# A nanobody against a RelE/ParE family toxin

The nanobody covered a largely helical surface, with adjoining loops, on a type II toxin-antitoxin system RelE/ParE family toxin from Bacteroidota. All structures and effects described here were predicted, and none came from binding measurements.

Target sequence: MIVSFGHKGLKSFFEKGDSKRLNSSHVEKIRNILARLSSAKDLRDMNYPGSNLHPLKKPPFRGFYSVNVSGNYRIVFRFENGDAYDVDYLDTH

Starting nanobody: QVQLQESGGGLVQAGGSLRLSCVASGRLESDAGTVWFRQAPGKERKFVAAIRDDRTNYAESVKGRFTISRDNAKNTVHLQMNSLKPEDTAVYYCHSFEFSPKKDYWGKGTQVTVSS

Here is the predicted structure of the unmutated complex.
């Protein structure tokens, strides 16, 4: 279950359908990533082809995991006991 | 090959109830996840509710009014919608996904219209 968002635009998109703060070409992929994350029981559920699931090792996201959106964009999150926290949307340029 | 079919939409007065169904026509893995989305005219699809096994979650706007459930014997997921409001008017889509192998499936949607 997604418990919290670290990104207001991502939260608004997931809860209200407002995509103004997101790259418009990523909207469908972000929706599908968040749907999968909301139903994930453990971290391996996010290890699907093309996700490049991996832990982040640098501040401020040490202890987070990353999955690819497209290009330099990522969805990052903490994951504990079947729940996702501080879900964020990053441009890694 | 799996196909999803939504049903149970229609026209209902505010305060009324509808029960949507999402039926898979093929075999899904037993722990497949299912999510309901809805799309109002001119808006993006937004999350409504999700179920996997016995775990459920809901959008804040529908908590306490909507209930998602699964009937594995019939390969069907239901969305019970109570205390309907005009702002619940949308096309409702189901989306199922498998985790090994990774596969995603979408339904064609069912229209829900709530009149005041």
């Amino acid at each position: 279950m997604i418990v919290s968002f670290g990104h207001k635009g991502l939260k608004s998109f997931f809860e209200k359908g407002d995509s103004k703060r997101l790259n418009s070409s990523h909207v469908e992929k972000i929706r599908n990533i968040l749907a999968r994350l909301s139903s994930a029981k453990d971290l391996r559920d996010m290890n699907y082809p093309g996700s490049n699931l991996h832990p982040l090792k640098k501040p401020p996201f040490r202890g987070f995991y990353s999955v690819n959106v497209s290009g330099n964009y990522r969805i990052v999150f903490r994951f504990e006991n079947g729940d996702a926290y501080d879900v964020d949307y990053l441009d890694t340029h | 090959q799996v196909q999803l079919q939504e049903s149970g939409g229609g026209l209902v007065q505010a305060g009324g109830s509808l029960r949507l169904s999402c039926v898979a026509s093929g075999r899904l893995e037993s722990d497949a996840g299912t999510v309901w989305f809805r799309q109002a005219p001119g808006k993006e699809r937004k999350f409504v509710a999700a179920i996997r096994d016995d775990r459920t979650n809901y959008a804040e706007s529908v908590k306490g009014r909507f209930t998602i459930s699964r009937d594995n014997a019939k390969n069907t997921v239901h969305l019970q919608m109570n205390s309907l409001k005009p702002e619940d008017t949308a096309v409702y889509y189901c989306h199922s996904f498998e985790f090994s192998p990774k596969k995603d499936y979408w339904g064609k949607g069912t229209q829900v219209t709530v009149s005041s």

Numbering ran sequentially along each chain, without an antibody numbering scheme. The binder's framework lay against target F13 to G17 and R31, CDR2 reached M1, S38 to K41, D45, G82 and D83, and CDR3 spanned A35 to Y48. Each mutant was built on and compared with the template, meaning the best design so far.

## 1. F97Y

Binder F97, in CDR3, rested against target A35, R36 and S39. As a result of F97Y, predicted affinity was lost. No reliable pose emerged, perhaps because the added hydroxyl had no room or partner against this helix.

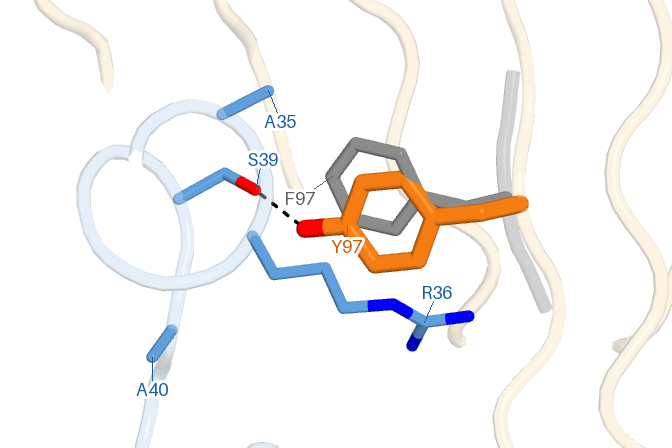
F97Y with target A35, R36, S39 and A40, showing the old side chain in gray, the new in orange and target residues in blue. Throughout, dashed lines are the polar contacts of just the one model drawn; the text counts only contacts that most of the models share.

## 2. F99Y

Binder F99, also in CDR3, lay against target D45. Computationally, the binder carrying F99Y bound less favorably than the template. Its placement was uncertain, so nothing showed whether the hydroxyl could reach the nearby carboxylate.

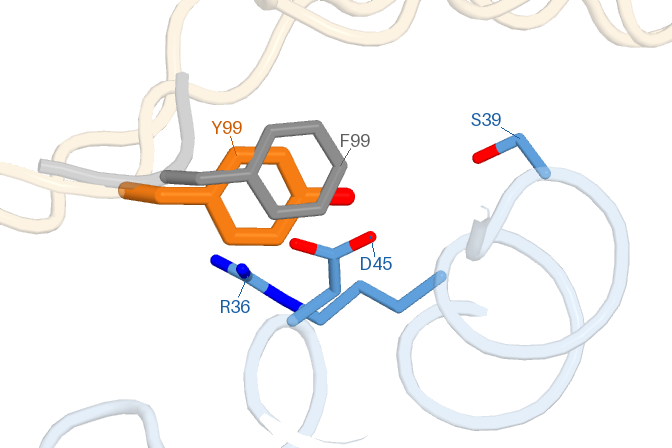
F99Y with target R36, S39 and D45.

## 3. R52Y and R55L

In CDR2, binder R52 hydrogen-bonded to the target's S39 backbone, formed a salt bridge with D45 and lay against the like-charged K41. Binder R55 hydrogen-bonded to the target's G82 backbone and paired with D83. With R52Y and R55L, modelled affinity fell. No dependable pose remained. More hydrophobic side chains may have suited these polar sites poorly, but neither substitution could be blamed alone.

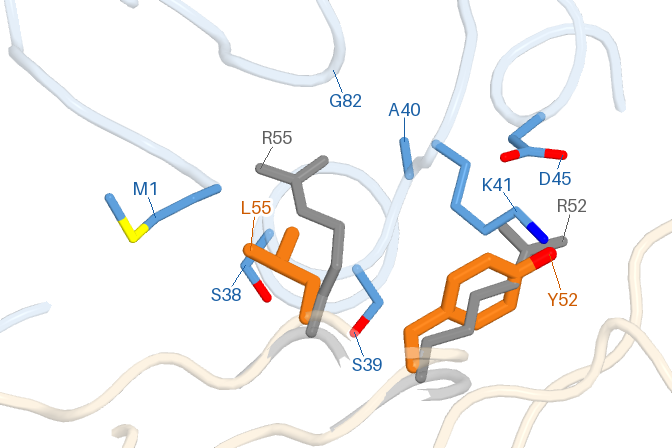
R52Y and R55L, laid onto the template's pose, with target M1, S38 to K41, D45 and G82.

## 4. R52M and K102G

Binder R52 engaged target S39, K41 and D45, while K102, in CDR3, leaned on target Y48. The pair R52M and K102G was predicted to underperform the template. The complex was poorly defined. Methionine lacks arginine's hydrogen-bond donors and glycine has no side chain to pack, so either loss could have mattered.

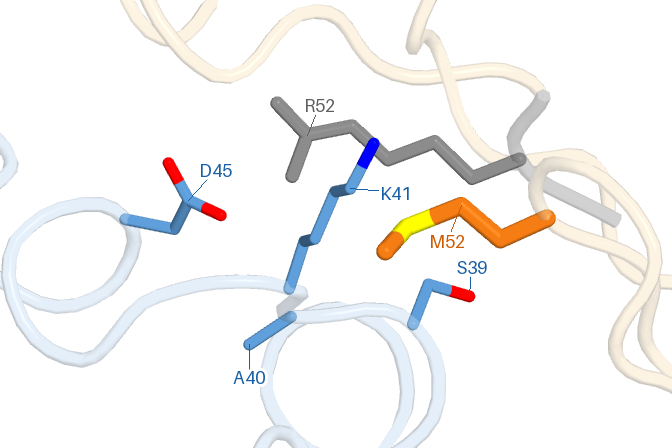
R52M with target S39, A40, K41 and D45.

## 5. R55T and K102Q

Binder R55 held target G82 and D83, and binder K102 contacted target Y48. After R55T and K102Q, predicted affinity was neither gained nor lost, and the template stayed.

Binder T55 touched only target M1. Binder Q102 packed against target R36, Y48 and P49 and hydrogen-bonded to R36 and the D45 backbone, while binder R45 neared the like-charged target R31. Glutamine's amide, both donor and acceptor, may have offset the bonds lost at position 55.

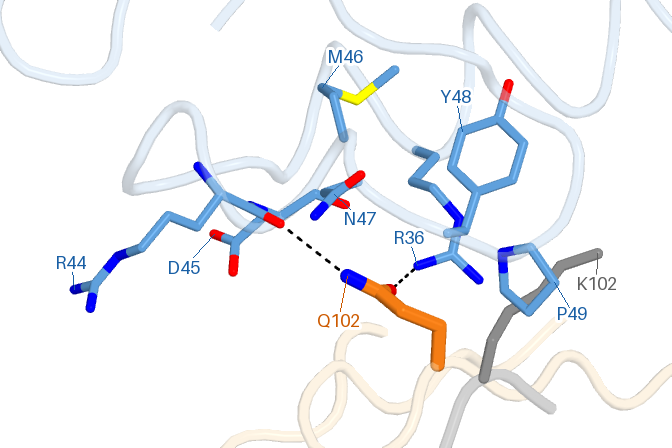
K102Q with target R36 and R44 to P49.

## 6. R55I and N57R

Near binder R55 and its target partners G82 and D83, binder N57 touched target M1 and hydrogen-bonded to the S38 backbone. The binder carrying R55I and N57R was computed to bind less well than the template. It could not be placed reliably. Lost polar bonds or added bulk at position 57 were both plausible causes.

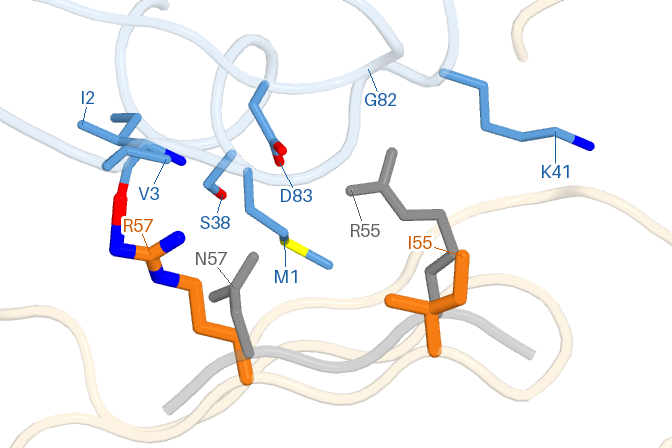
R55I and N57R with target M1, I2, V3, S38, K41, G82 and D83.

## 7. P101S

Binder P101, in CDR3, made no lasting contact with the target. Through P101S, modelled affinity rose sharply, and this mutant became the template.

Serine made no steady contact either, and the salt bridge from binder D104 to target R36 disappeared, so contacts did not explain the gain. Removing proline's backbone constraint may have let the loop settle better.

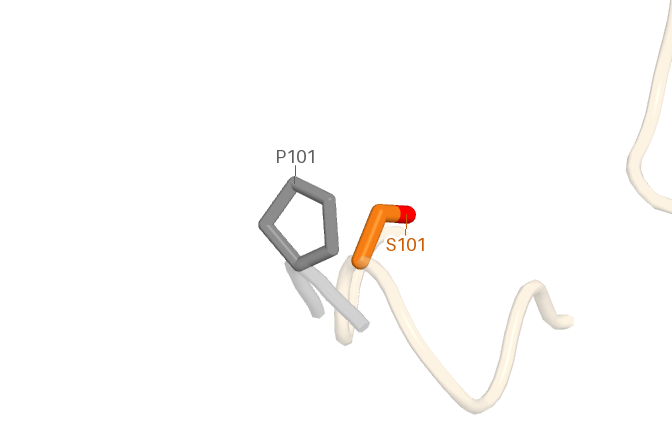
P101S, with no target residue close enough to be drawn.

## 8. G33R and R55E

Binder G33, in CDR1, grazed target S39. Binder R55 now hydrogen-bonded to the backbones of target N81 and G82 and still paired with D83. Together, G33R and R55E were predicted to underperform the template by a wide margin. No credible pose was found. Arginine may have crowded the helix, and glutamate would be expected to repel target D83, but the effects were not separated.

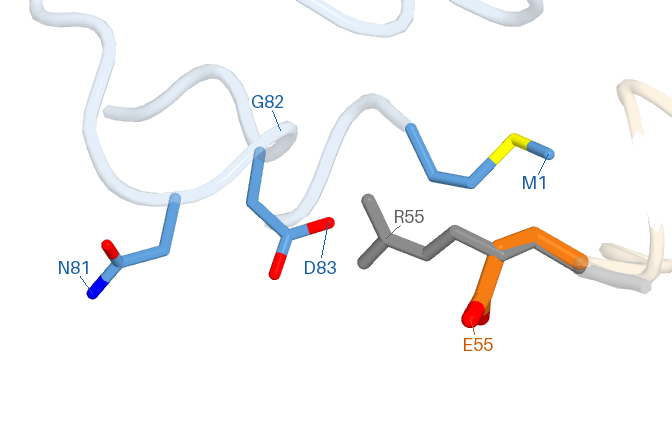
R55E, laid onto the template's pose, with target M1, N81, G82 and D83.

## 9. G33L

Binder G33 only brushed target S39. As a result of G33L, much predicted affinity was lost. The pose became uncertain, suggesting that this position needed glycine's small size or backbone freedom.

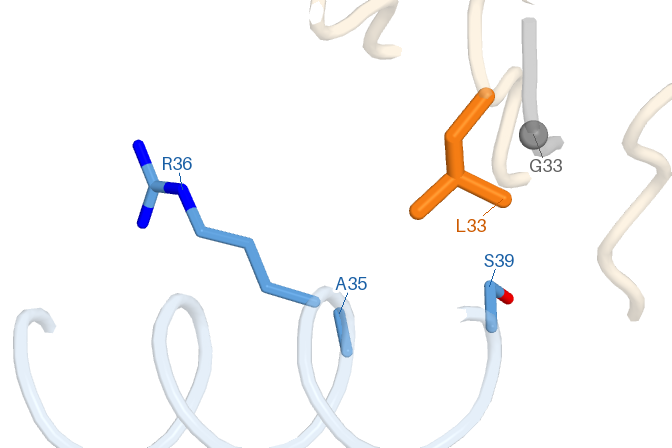
G33L with target A35, R36 and S39.

## 10. N57S

In this template, binder N57 contacted only target M1. Computationally, the binder carrying N57S bound far more favorably, and it became the template.

Serine kept the M1 contact, while binder F37, K46 and A50 gained packing against target F14, E15 and S38, respectively. The shorter side chain probably let the surfaces fit more closely.

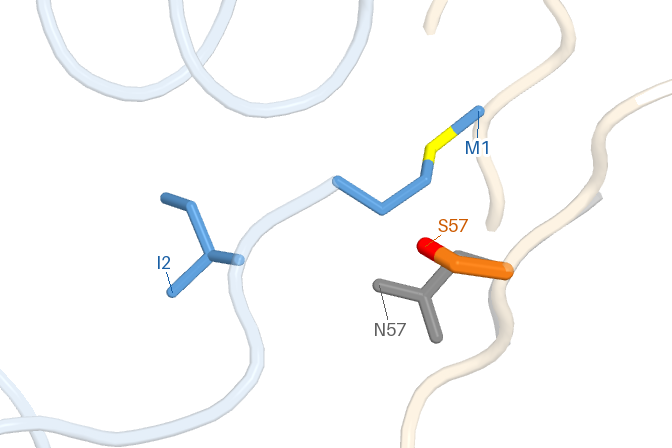
N57S with target M1 and I2.

## 11. R55N

Binder R55 bonded to the target's N81 and G82 backbones and to D83. With R55N alone, modelled affinity fell steeply.

Asparagine scarcely reached target M1, and binder F37 left target F14. Arginine's reach and charge apparently mattered here, which supported the idea that K102Q had compensated for R55T in mutant 5.

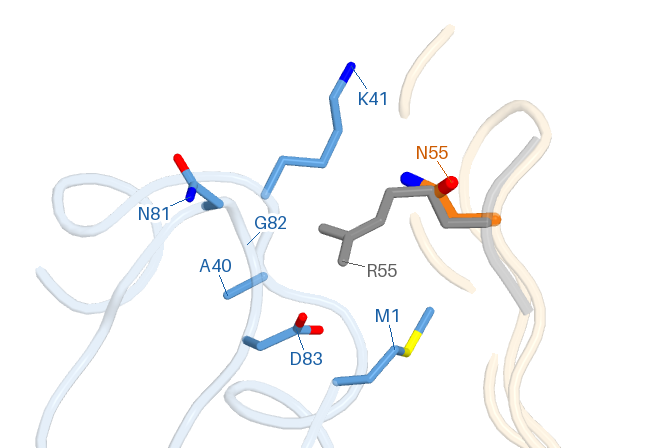
R55N with target M1, A40, K41, N81, G82 and D83.

## 12. T34S and D54G

Binder T34, in CDR1, lightly touched target S39, and D54, in CDR2, had no persistent contact. The pair T34S and D54G was predicted to outperform the template, and replaced it.

Neither position changed its contacts. Elsewhere, binder H95 and F99 gained packing on target A35 and A40, respectively, and binder D104 regained target R36. Binder V35 left target A35, and binder F37 left target F14 and R31. The binder seemed to have shifted slightly, though neither substitution could be credited alone.

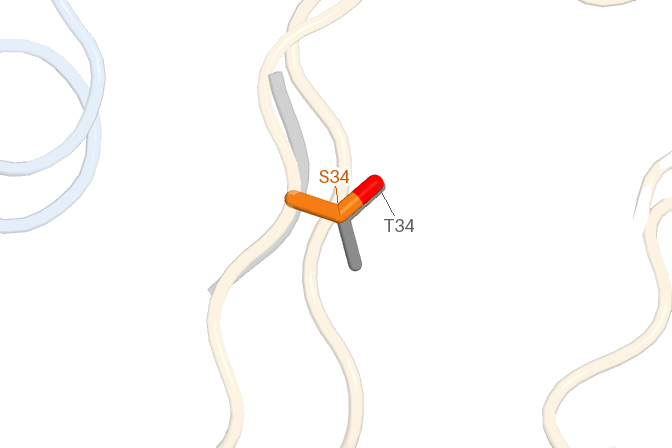
T34S, with no target residue close enough to be drawn.

## 13. G33R and R55H

Binder G33 skimmed target S39, while binder R55 touched target M1 and bonded to G82 and D83. As a result of G33R and R55H, predicted affinity dropped heavily. No trustworthy pose formed. Bulk at position 33 or the shorter, mostly neutral histidine could each have been responsible.

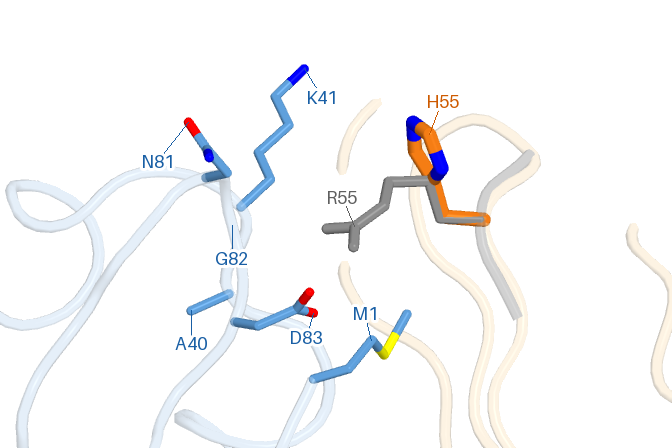
R55H, laid onto the template's pose, with target M1, A40, K41, N81, G82 and D83.

## 14. K102W

Binder K102 lay along target Y48 and P49. The binder carrying K102W was computed to bind far less favorably than the template.

Tryptophan kept both contacts and added target D45 and N47. Binder F37 and F97 regained target R31 and A35, respectively, and binder R45 moved away from R31, but binder H95 and F99 lost target A35 and A40. The large ring may have displaced CDR3, so broader local packing did not mean a better fit.

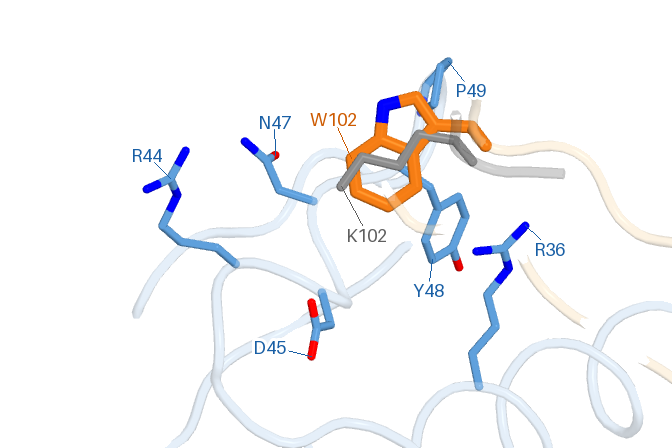
K102W with target R36, R44, D45, N47, Y48 and P49.

## 15. G33V

Binder G33 made only glancing contact with target S39. Through G33V, modelled affinity fell sharply. The binder had no well-defined placement. Even valine seemed too bulky or too restrictive, consistent with the leucine and arginine mutants.

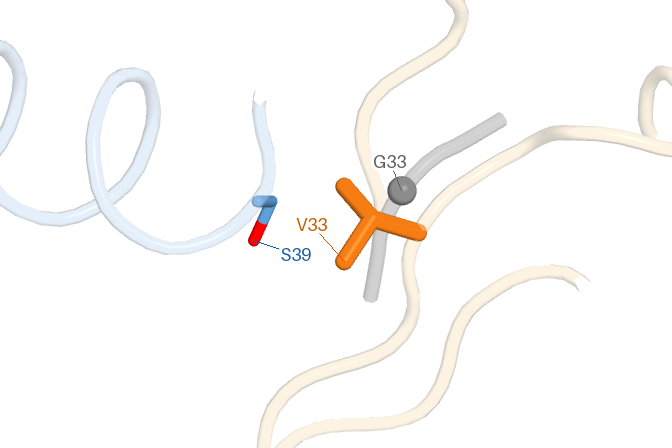
G33V with target S39.

## 16. R52N

Binder R52 packed against target S39 and the like-charged K41, hydrogen-bonded to the S39 backbone and paired with D45. R52N was predicted to roughly match the template, which was retained.

Asparagine preserved the packing and hydrogen bond, shedding both the salt bridge and the repulsion, which may have cancelled. Binder F37 regained target F14, and binder K102 bonded to the target's N47 backbone. A suitable donor thus seemed more important than charge at position 52.

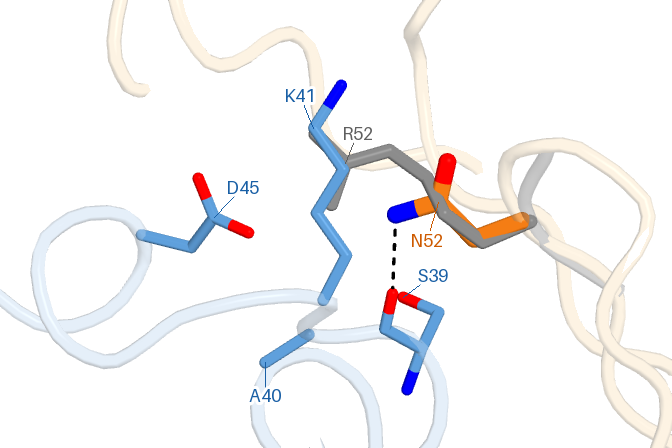
R52N with target S39, A40, K41 and D45.

## What the predictions favored

The best design was mutant 12, carrying T34S, D54G, N57S and P101S. It had a confidently modelled interface and was predicted to bind far better than the start.

Final nanobody: QVQLQESGGGLVQAGGSLRLSCVASGRLESDAGSVWFRQAPGKERKFVAAIRDGRTSYAESVKGRFTISRDNAKNTVHLQMNSLKPEDTAVYYCHSFEFSSKKDYWGKGTQVTVSS

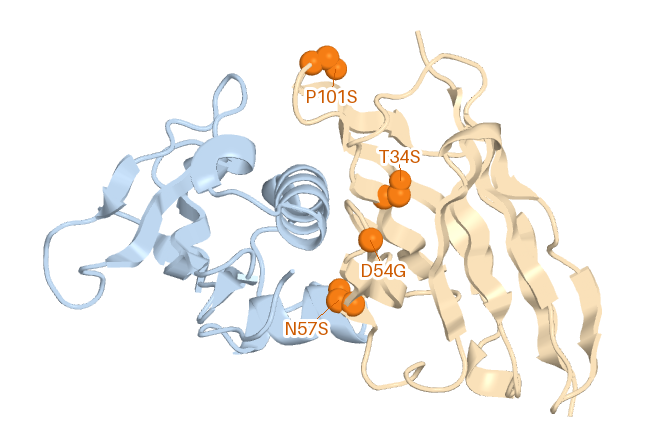
The whole final complex, with the target in pale blue, the binder in pale orange and side chains changed from the start as orange spheres.

Framework contacts, never varied, carried one side of the interface: binder E44 paired with target R31, and binder F47 met target F14. In CDR2, the predictions favored arginine at 55 for target G82 and D83, arginine or asparagine at 52 for the S39 backbone, and a small serine at 57 beside M1. In CDR3, they favored phenylalanines at 97 and 99 against target R36 to D45, and a slender polar residue at 102 beside Y48: lysine, or possibly glutamine.

The predictions also favored smaller or more flexible residues at the interface's margins, namely serine at binder position 101 and the S34 and G54 pair. They argued against enlarging binder G33, placing tyrosine at 97 or 99 or tryptophan at 102, and removing R55 without compensation.